The target is a bacterial protein containing a GIY-YIG domain, a compact fold best known from nucleases. Its site is a patch of helical surface bordered by strands and loops, and the partner is an 83-residue minibinder.

Target sequence: MTGFNYYVYILTNKRNTVLYIGITNNLSRRIEEHLLVSTNDFVRKYNLIKLIYVETFTDPLTAITREKEIKGWTRKKKEELINKTNPEWNDLIKSI

Starting binder: SEQLRQFLRQLMEELVAEKGDFESEDEAVMFLMNPSPLIAAMKAFPNLSKEEIMKVFYEVAEEIFEELKVEIRAKRAARAQQQ

Folding the sequences together gives this model.
């Protein structure tokens, strides 16, 4: 094994109206952290988050560069990326 | 605890300042549900229960959200008047 993995990921809300791009070296732990904050009625009023896209890297600089690149895209371009692998925008949390 | 509230408020306001502007309430909520301030508080206040820390986290998040709603609505009203 060559080292730590790095992940660039995209979260959305139930209505698919907001895209949040993040980066982490521990995807399962980061998603558990996101789920922890999602247990309150305040959040349920605005719907729970979904994990809809993940890219994996072995080089942290490449992952950081990619995260910044995606953050700078238009909404349409972000949707095109997501649709290539997850056209139904299924929640991937249980797959990880 | 007032120290916990001040700690969380400061961290969450710093994240808001770095983000800048919000275009919708959905965006504001999703941004405020960043777990990093919550996790930092759990490490800084290890003698407090997770439940107490989470309660204060959500109270602060709701306060900041109400402030952000005022700003979002003002921006939308101003843009509507310019058209």
């Amino acid at each position: 094994m060559t080292g730590f993995n790095y992940y660039v990921y995209i979260l959305t809300n139930k209505r698919n109206t907001v895209l949040y791009i993040g980066i982490t070296n521990n995807l399962s732990r980061r998603i558990e952290e996101h789920l922890l904050v999602s247990t309150n009625d305040f959040v349920r009023k605005y719907n729970l988050i979904k994990l809809i896209y993940v890219e994996t890297f072995t080089d942290p600089l490449t992952a950081i560069t990619r995260e910044k690149e995606i953050k700078g895209w238009t909404r349409k371009k972000k949707e095109e990326l997501i649709n290539k692998t997850n056209p139904e925008w299924n929640d991937l949390i249980k797959s990880i | 605890s007032e120290q916990l509230r001040q700690f969380l408020r400061q961290l969450m306001e710093e994240l808001v300042a770095e983000k800048g502007d919000f275009e919708s309430e959905d965006e504001a909520v999703m941004f405020l549900m960043n777990p990093s301030p919550l996790i930092a508080a759990m490490k800084a206040f290890p003698n407090l229960s997770k439940e107490e820390i989470m309660k204060v986290f959500y109270e602060v998040a709701e306060e900041i959200f109400e402030e952000l709603k005022v700003e979002i609505r003002a921006k939308r009203a101003a843009r509507a008047q310019q058209q």

All structures and outcomes here are computed predictions, with none measured at the bench.

In the starting design, our first baseline, the binder's second helix lies across target Val18, Tyr20, Phe42 and Tyr46. Its third and fourth helices meet target Arg30, Glu33, Leu36 and Val37. All substitutions are in the binder.

The first design, p.Met30Gln/p.Tyr58Asn, is a much poorer predicted binder. Binder Met30 rests against target Leu11, Thr12, Val18 and Tyr20, while Tyr58 hydrogen-bonds to the backbone of target Val37. The variant cannot be placed reliably, perhaps because the amides supply less nonpolar surface.

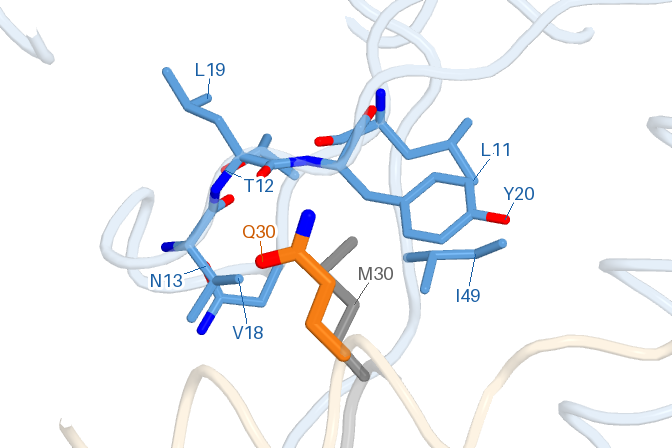
p.Met30Gln overlaid on the baseline pose near target Val18 and Tyr20, with the old side chain gray, the new one orange and target residues blue. Dashes in these pictures mark polar contacts in a single prediction; a bond that most other predictions lack is treated as absent in the text.

With p.Asn34Trp/p.Tyr58Leu, predicted binding is far weaker. Binder Asn34 normally hydrogen-bonds to target Arg30. Tryptophan is a poor partner for that role, and leucine has no polar group to offer target Val37, but the uncertain pose leaves both explanations open.

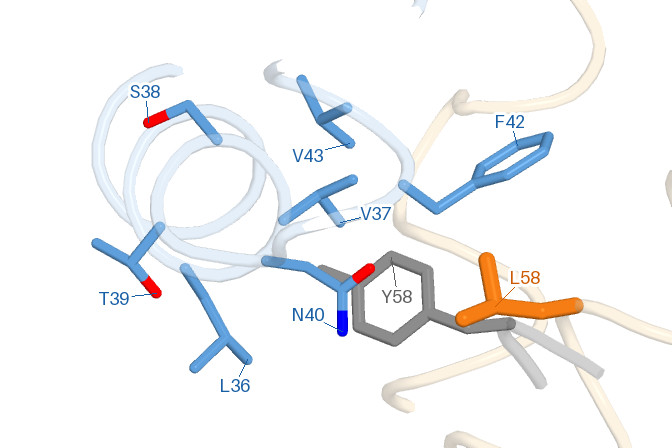
p.Tyr58Leu near target Val37 and Asn40.

The design p.Pro35Leu/p.Tyr58Asn/p.Glu62Asp/p.Phe65Leu is predicted to bind much more weakly. Binder Pro35 nestles among target Arg30, Glu33, His34 and Val37, and binder Glu62 and Phe65 cover target Phe42. No dependable complex emerges, and the cost cannot be assigned to any one change.

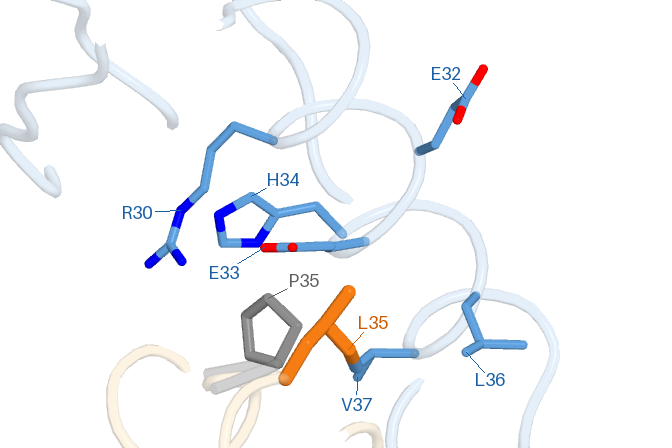
p.Pro35Leu among target Arg30, Glu33, His34 and Val37.

Next, p.Val29Tyr/p.Tyr58Phe gives a poorer predicted binder, with an unsettled pose. Tyrosine may crowd the space binder Val29 occupies beside target Phe42 and Tyr46. Phenylalanine keeps the ring at 58 but lacks the hydroxyl for bonding to the target backbone.

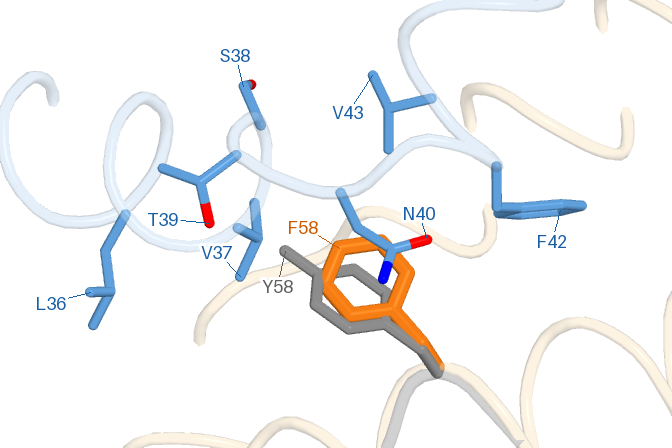
p.Tyr58Phe overlaid on the baseline pose near target Val37 and Asn40.

Predicted binding is weaker for p.Leu38Ile/p.Met54Tyr. Both original side chains touch target Leu36, and Leu38 also reaches target Val37. Branching near the backbone and a rigid ring may fit less easily here, though the new contacts are unresolved.

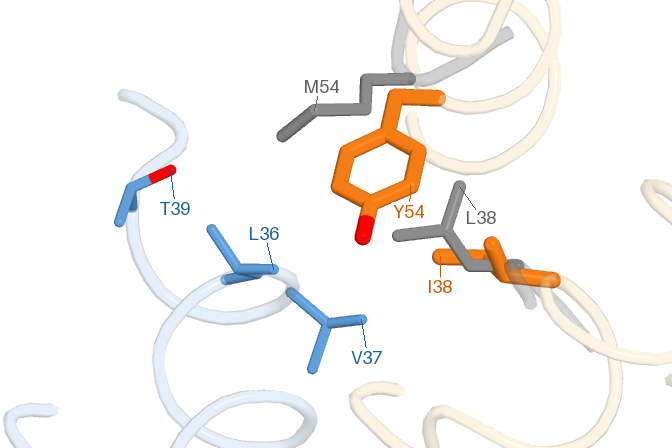
p.Met54Tyr and p.Leu38Ile beside target Leu36, Val37 and Thr39.

The pair p.Met30Lys/p.Pro35Leu is predicted to bind far more weakly and finds no convincing position. Lysine would bring a charge to the largely nonpolar patch at target Val18 and Tyr20, while leucine replaces the compact proline that starts the binder's third helix.

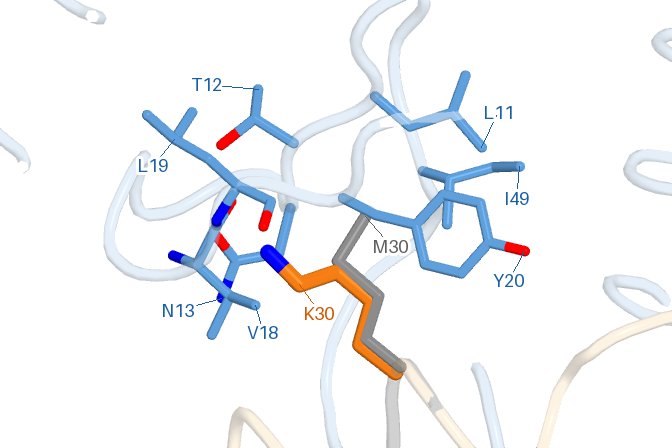
p.Met30Lys overlaid on the baseline pose near target Thr12, Val18 and Tyr20.

The design p.Met30Ile/p.Leu38Met is a much poorer predicted binder. Both positions stay hydrophobic, yet their contacts around target Tyr20 and Leu36 can no longer be assigned. Shape probably matters as well as greasiness.

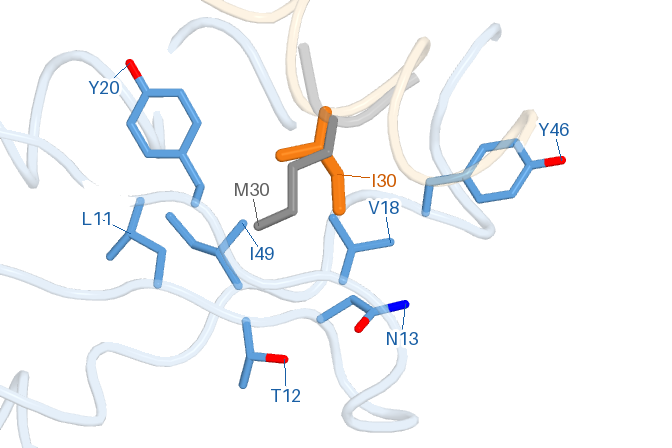
p.Met30Ile near target Thr12, Val18 and Tyr20.

For p.Asp26Trp/p.Pro35Leu, predicted binding is far weaker, without a trustworthy pose. Binder Asp26 hydrogen-bonds to target Asn13 and Thr17 and forms a salt bridge with target Arg15. Tryptophan cannot reproduce that network, although losing the proline may also contribute.

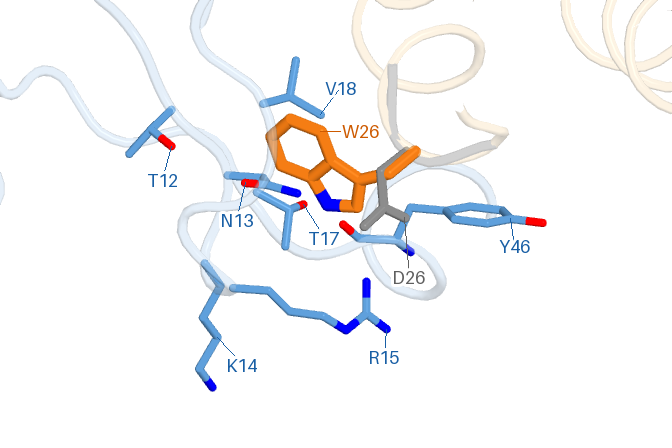
p.Asp26Trp overlaid on the baseline pose near target Asn13, Arg15 and Thr17.

With p.Asn34Arg/p.Ile39Gln, the binder is predicted to bind more weakly. Arginine would put a positive charge beside target Arg30, and glutamine replaces the isoleucine lying against target Glu33. Repulsion is plausible, but the placement is too uncertain to show it.

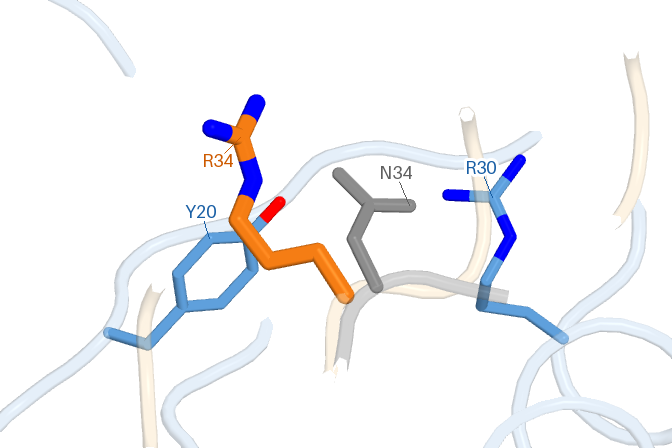
p.Asn34Arg beside target Tyr20 and Arg30.

The substitutions p.Met33Phe/p.Leu38Asn make predicted binding much weaker and leave the docking unclear. Binder Met33 fits among target Val37, Phe42 and Val43, where a rigid ring may be awkward. Asparagine at 38 also offers less cover to target Leu36 and Val37.

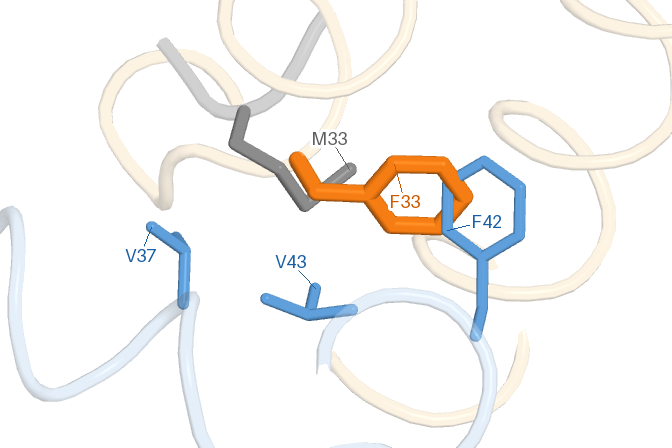
p.Met33Phe overlaid on the baseline pose near target Val37, Phe42 and Val43.

The design p.Glu27Trp/p.Pro35Arg/p.Tyr58Thr/p.Phe65Val is a far poorer predicted binder, with no reliable arrangement. It adds bulk by target Val18 and positive charge by target Arg30, and shortens the side chains facing target Val37 and Phe42. Any of these could be responsible.

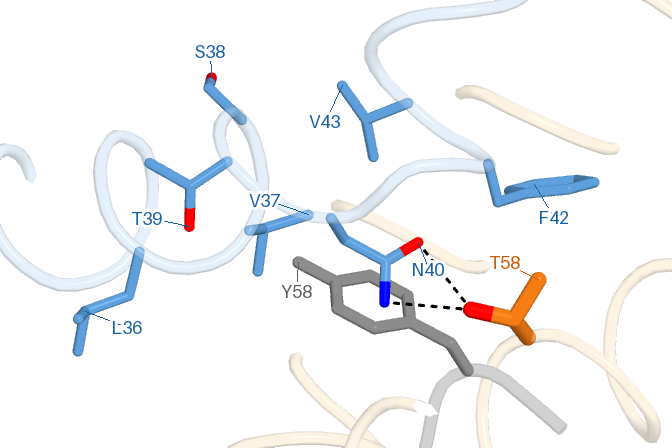
p.Tyr58Thr near target Val37 and Asn40.

Predicted binding is much weaker with p.Glu25Tyr/p.Ala61Tyr. The original residues only graze target Tyr46 and Phe42, respectively. There may be no room for large rings, but with the new pose undetermined, the contacts do not explain the loss.

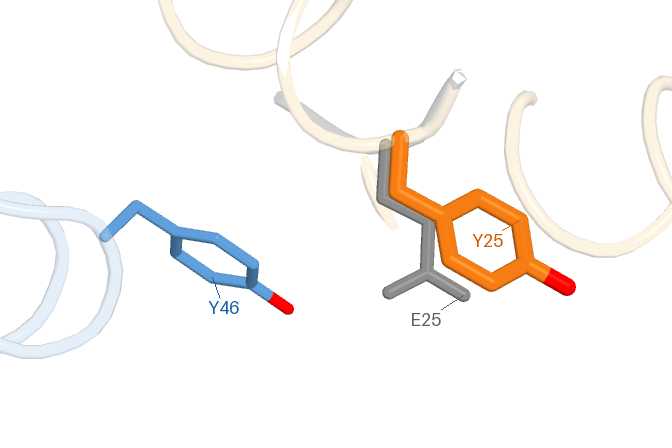
p.Glu25Tyr overlaid on the baseline pose beside target Tyr46.

The design p.Asn34Asp/p.Tyr58His is predicted to bind more tightly and becomes the baseline. Where asparagine gave a hydrogen bond to target Arg30, Asp34 forms a salt bridge, and it also touches and hydrogen-bonds to target Tyr20. His58 keeps the bond to the target Val37 backbone and the contact with Asn40. The carboxylate looks the likelier source of the gain, though it is not tested alone.

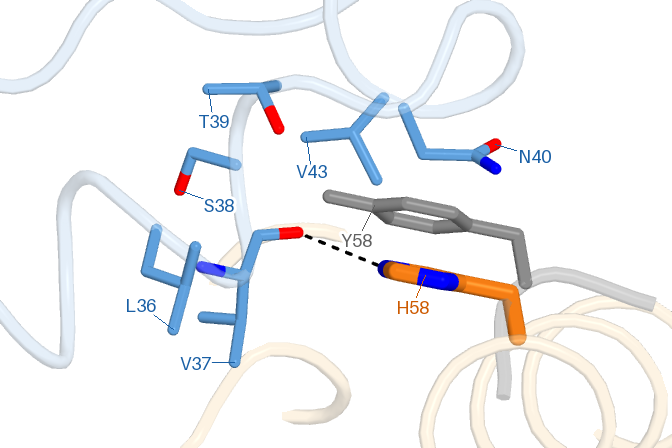
p.Tyr58His near target Val37 and Asn40.

Against this baseline, p.Glu27Trp/p.Met30His/p.Pro35Arg/p.Leu38Pro is a much poorer predicted binder, and its pose is indeterminate. It removes the methionine against target Val18 and Tyr20 and the proline beside target Arg30. A new proline inside the binder's third helix may also distort it.

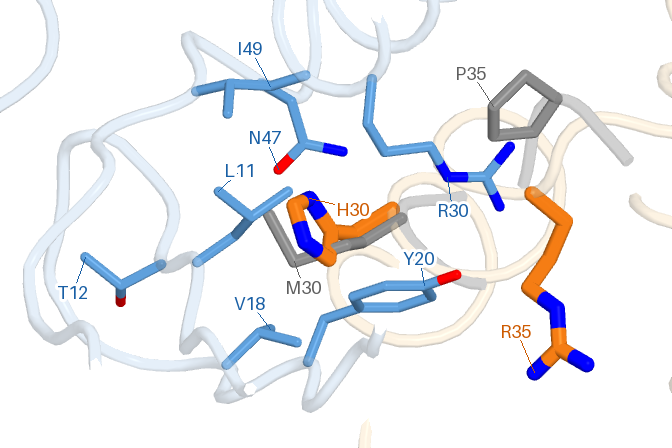
p.Met30His and p.Pro35Arg overlaid on the baseline pose near target Val18, Tyr20 and Arg30.

With p.Ser36Asp/p.Arg76Lys, predicted binding is stronger, and both substitutions are carried forward. Binder position 36 trades a hydrogen bond to target Arg30 for a salt bridge, flanking that arginine with acids. Binder Glu25 also gains a hydrogen bond to target Tyr46. Position 76 stays clear of the target, so the aspartate is the more probable cause.

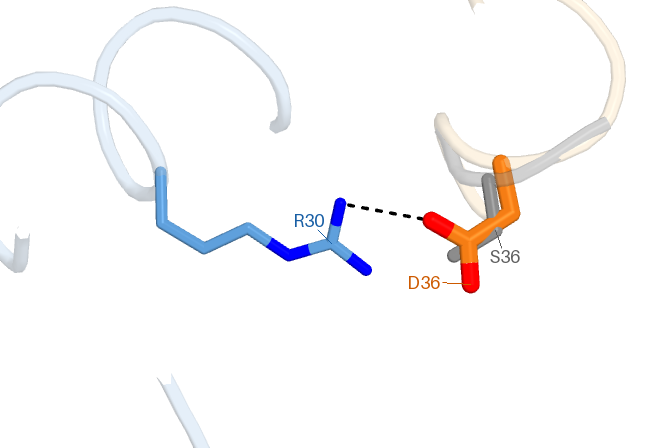
p.Ser36Asp beside target Arg30.

The design p.Phe31Arg/p.Leu48Ile is a better predicted binder and takes over as the baseline. Binder Phe31 only brushes target Val18, Leu19 and Tyr20, and neither new residue makes a lasting contact. Some packing elsewhere is even lost, so the contacts do not account for this gain.

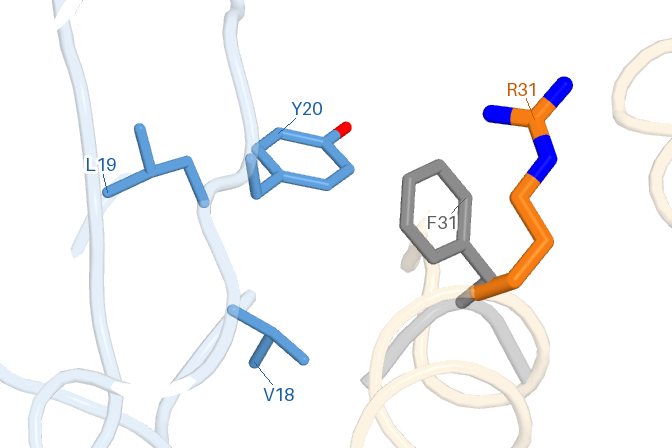
p.Phe31Arg near target Val18, Leu19 and Tyr20.

The set p.Ile53Ser/p.Met54Lys/p.Glu67Lys/p.Glu71Lys is predicted to bind more tightly and is kept. Like methionine, Lys54 lies against target Leu36, but it adds hydrogen bonds to the backbone of target Leu36 and Thr39, and to the Thr39 side chain. Binder Leu38 and Lys50 also settle against target Leu36. A flexible chain with an amine tip seems well suited here, although the other substitutions could help from outside the interface.

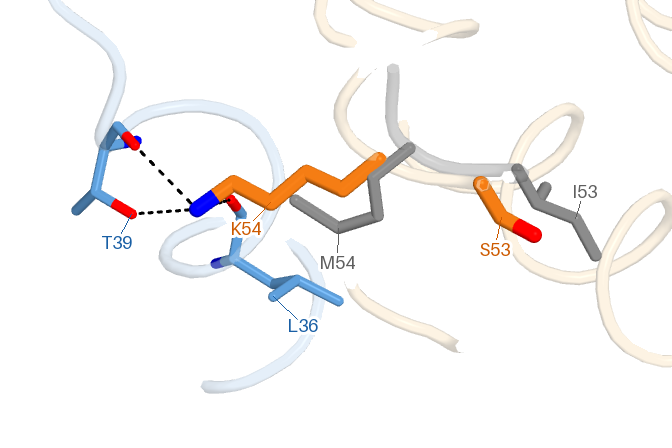
p.Met54Lys and p.Ile53Ser near target Leu36 and Thr39.

The design p.Asp34Asn/p.His58Tyr, which restores the starting residues, is a far poorer predicted binder than the baseline. Asn34 only skims target Tyr20 and Arg30, losing the hydrogen bond and salt bridge, and binder Asp36 now sits near the like charge of target Glu33. Tyr58 retains the contacts histidine made, which points toward Asp34 as the more important residue without isolating it.

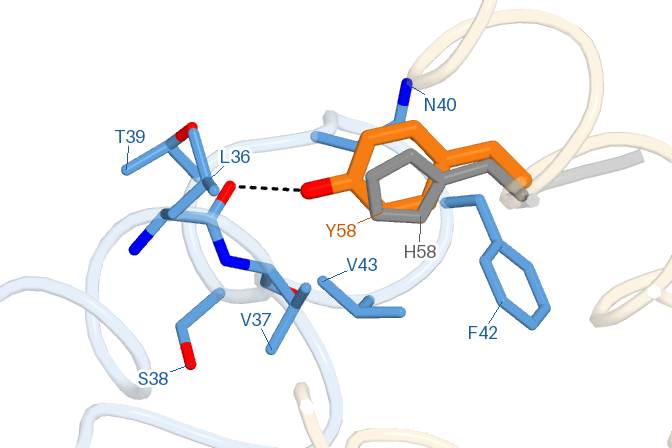
p.His58Tyr near target Val37 and Asn40.

For p.Asp26Val/p.Glu27Leu, predicted binding is much weaker. Both new side chains touch target Val18, and valine also reaches target Tyr46, but the bonds to target Asn13, Arg15 and Thr17 disappear. Binder Lys54 loses its bonds to the target backbone too. The added hydrophobic contact apparently cannot replace the aspartate's polar network.

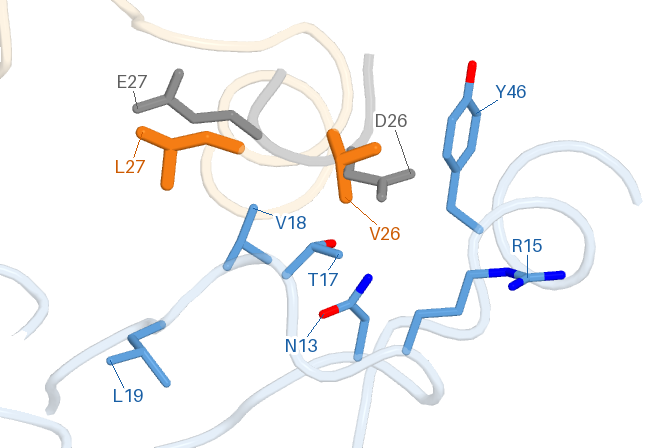
p.Asp26Val and p.Glu27Leu near target Asn13, Arg15, Thr17, Val18 and Tyr46.

The best design overall is the baseline reached with p.Ile53Ser/p.Met54Lys/p.Glu67Lys/p.Glu71Lys, which also carries p.Asn34Asp/p.Tyr58His, p.Ser36Asp/p.Arg76Lys and p.Phe31Arg/p.Leu48Ile. It is a far better predicted binder than the start, with a confidently modelled interface.

Final binder: SEQLRQFLRQLMEELVAEKGDFESEDEAVMRLMDPDPLIAAMKAFPNISKEESKKVFHEVAEEIFEKLKVKIRAKKAARAQQQ

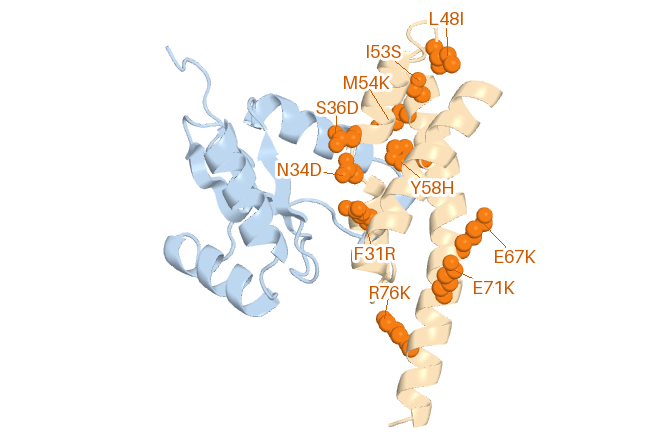
The whole final complex, with the target pale blue, the binder pale orange and side chains that differ from the start as orange spheres.

The predictions favor a binder that meets the target's arginines with acids: Asp26 at the loop bearing target Arg15, and Asp34 and Asp36 around target Arg30. They favor keeping the nonpolar fit of binder Met30 against target Val18 and Tyr20, of Met33, Pro35 and Leu38 around target Val37, and of Val29 and Phe65 at target Tyr46 and Phe42. The exposed backbone of target Leu36, Val37 and Thr39 appears to want hydrogen-bond donors with enough reach, such as binder Lys54 and His58.

Since the substitutions always come in groups, the cautions are inferences too. The predictions argue against positive charge at binder 34 or 35, hydrophobic replacements for Asp26, reshaping Met30 or Pro35, and short or purely nonpolar side chains at 58. They also discourage new bulky rings at binder 25, 29, 33, 54 and 61.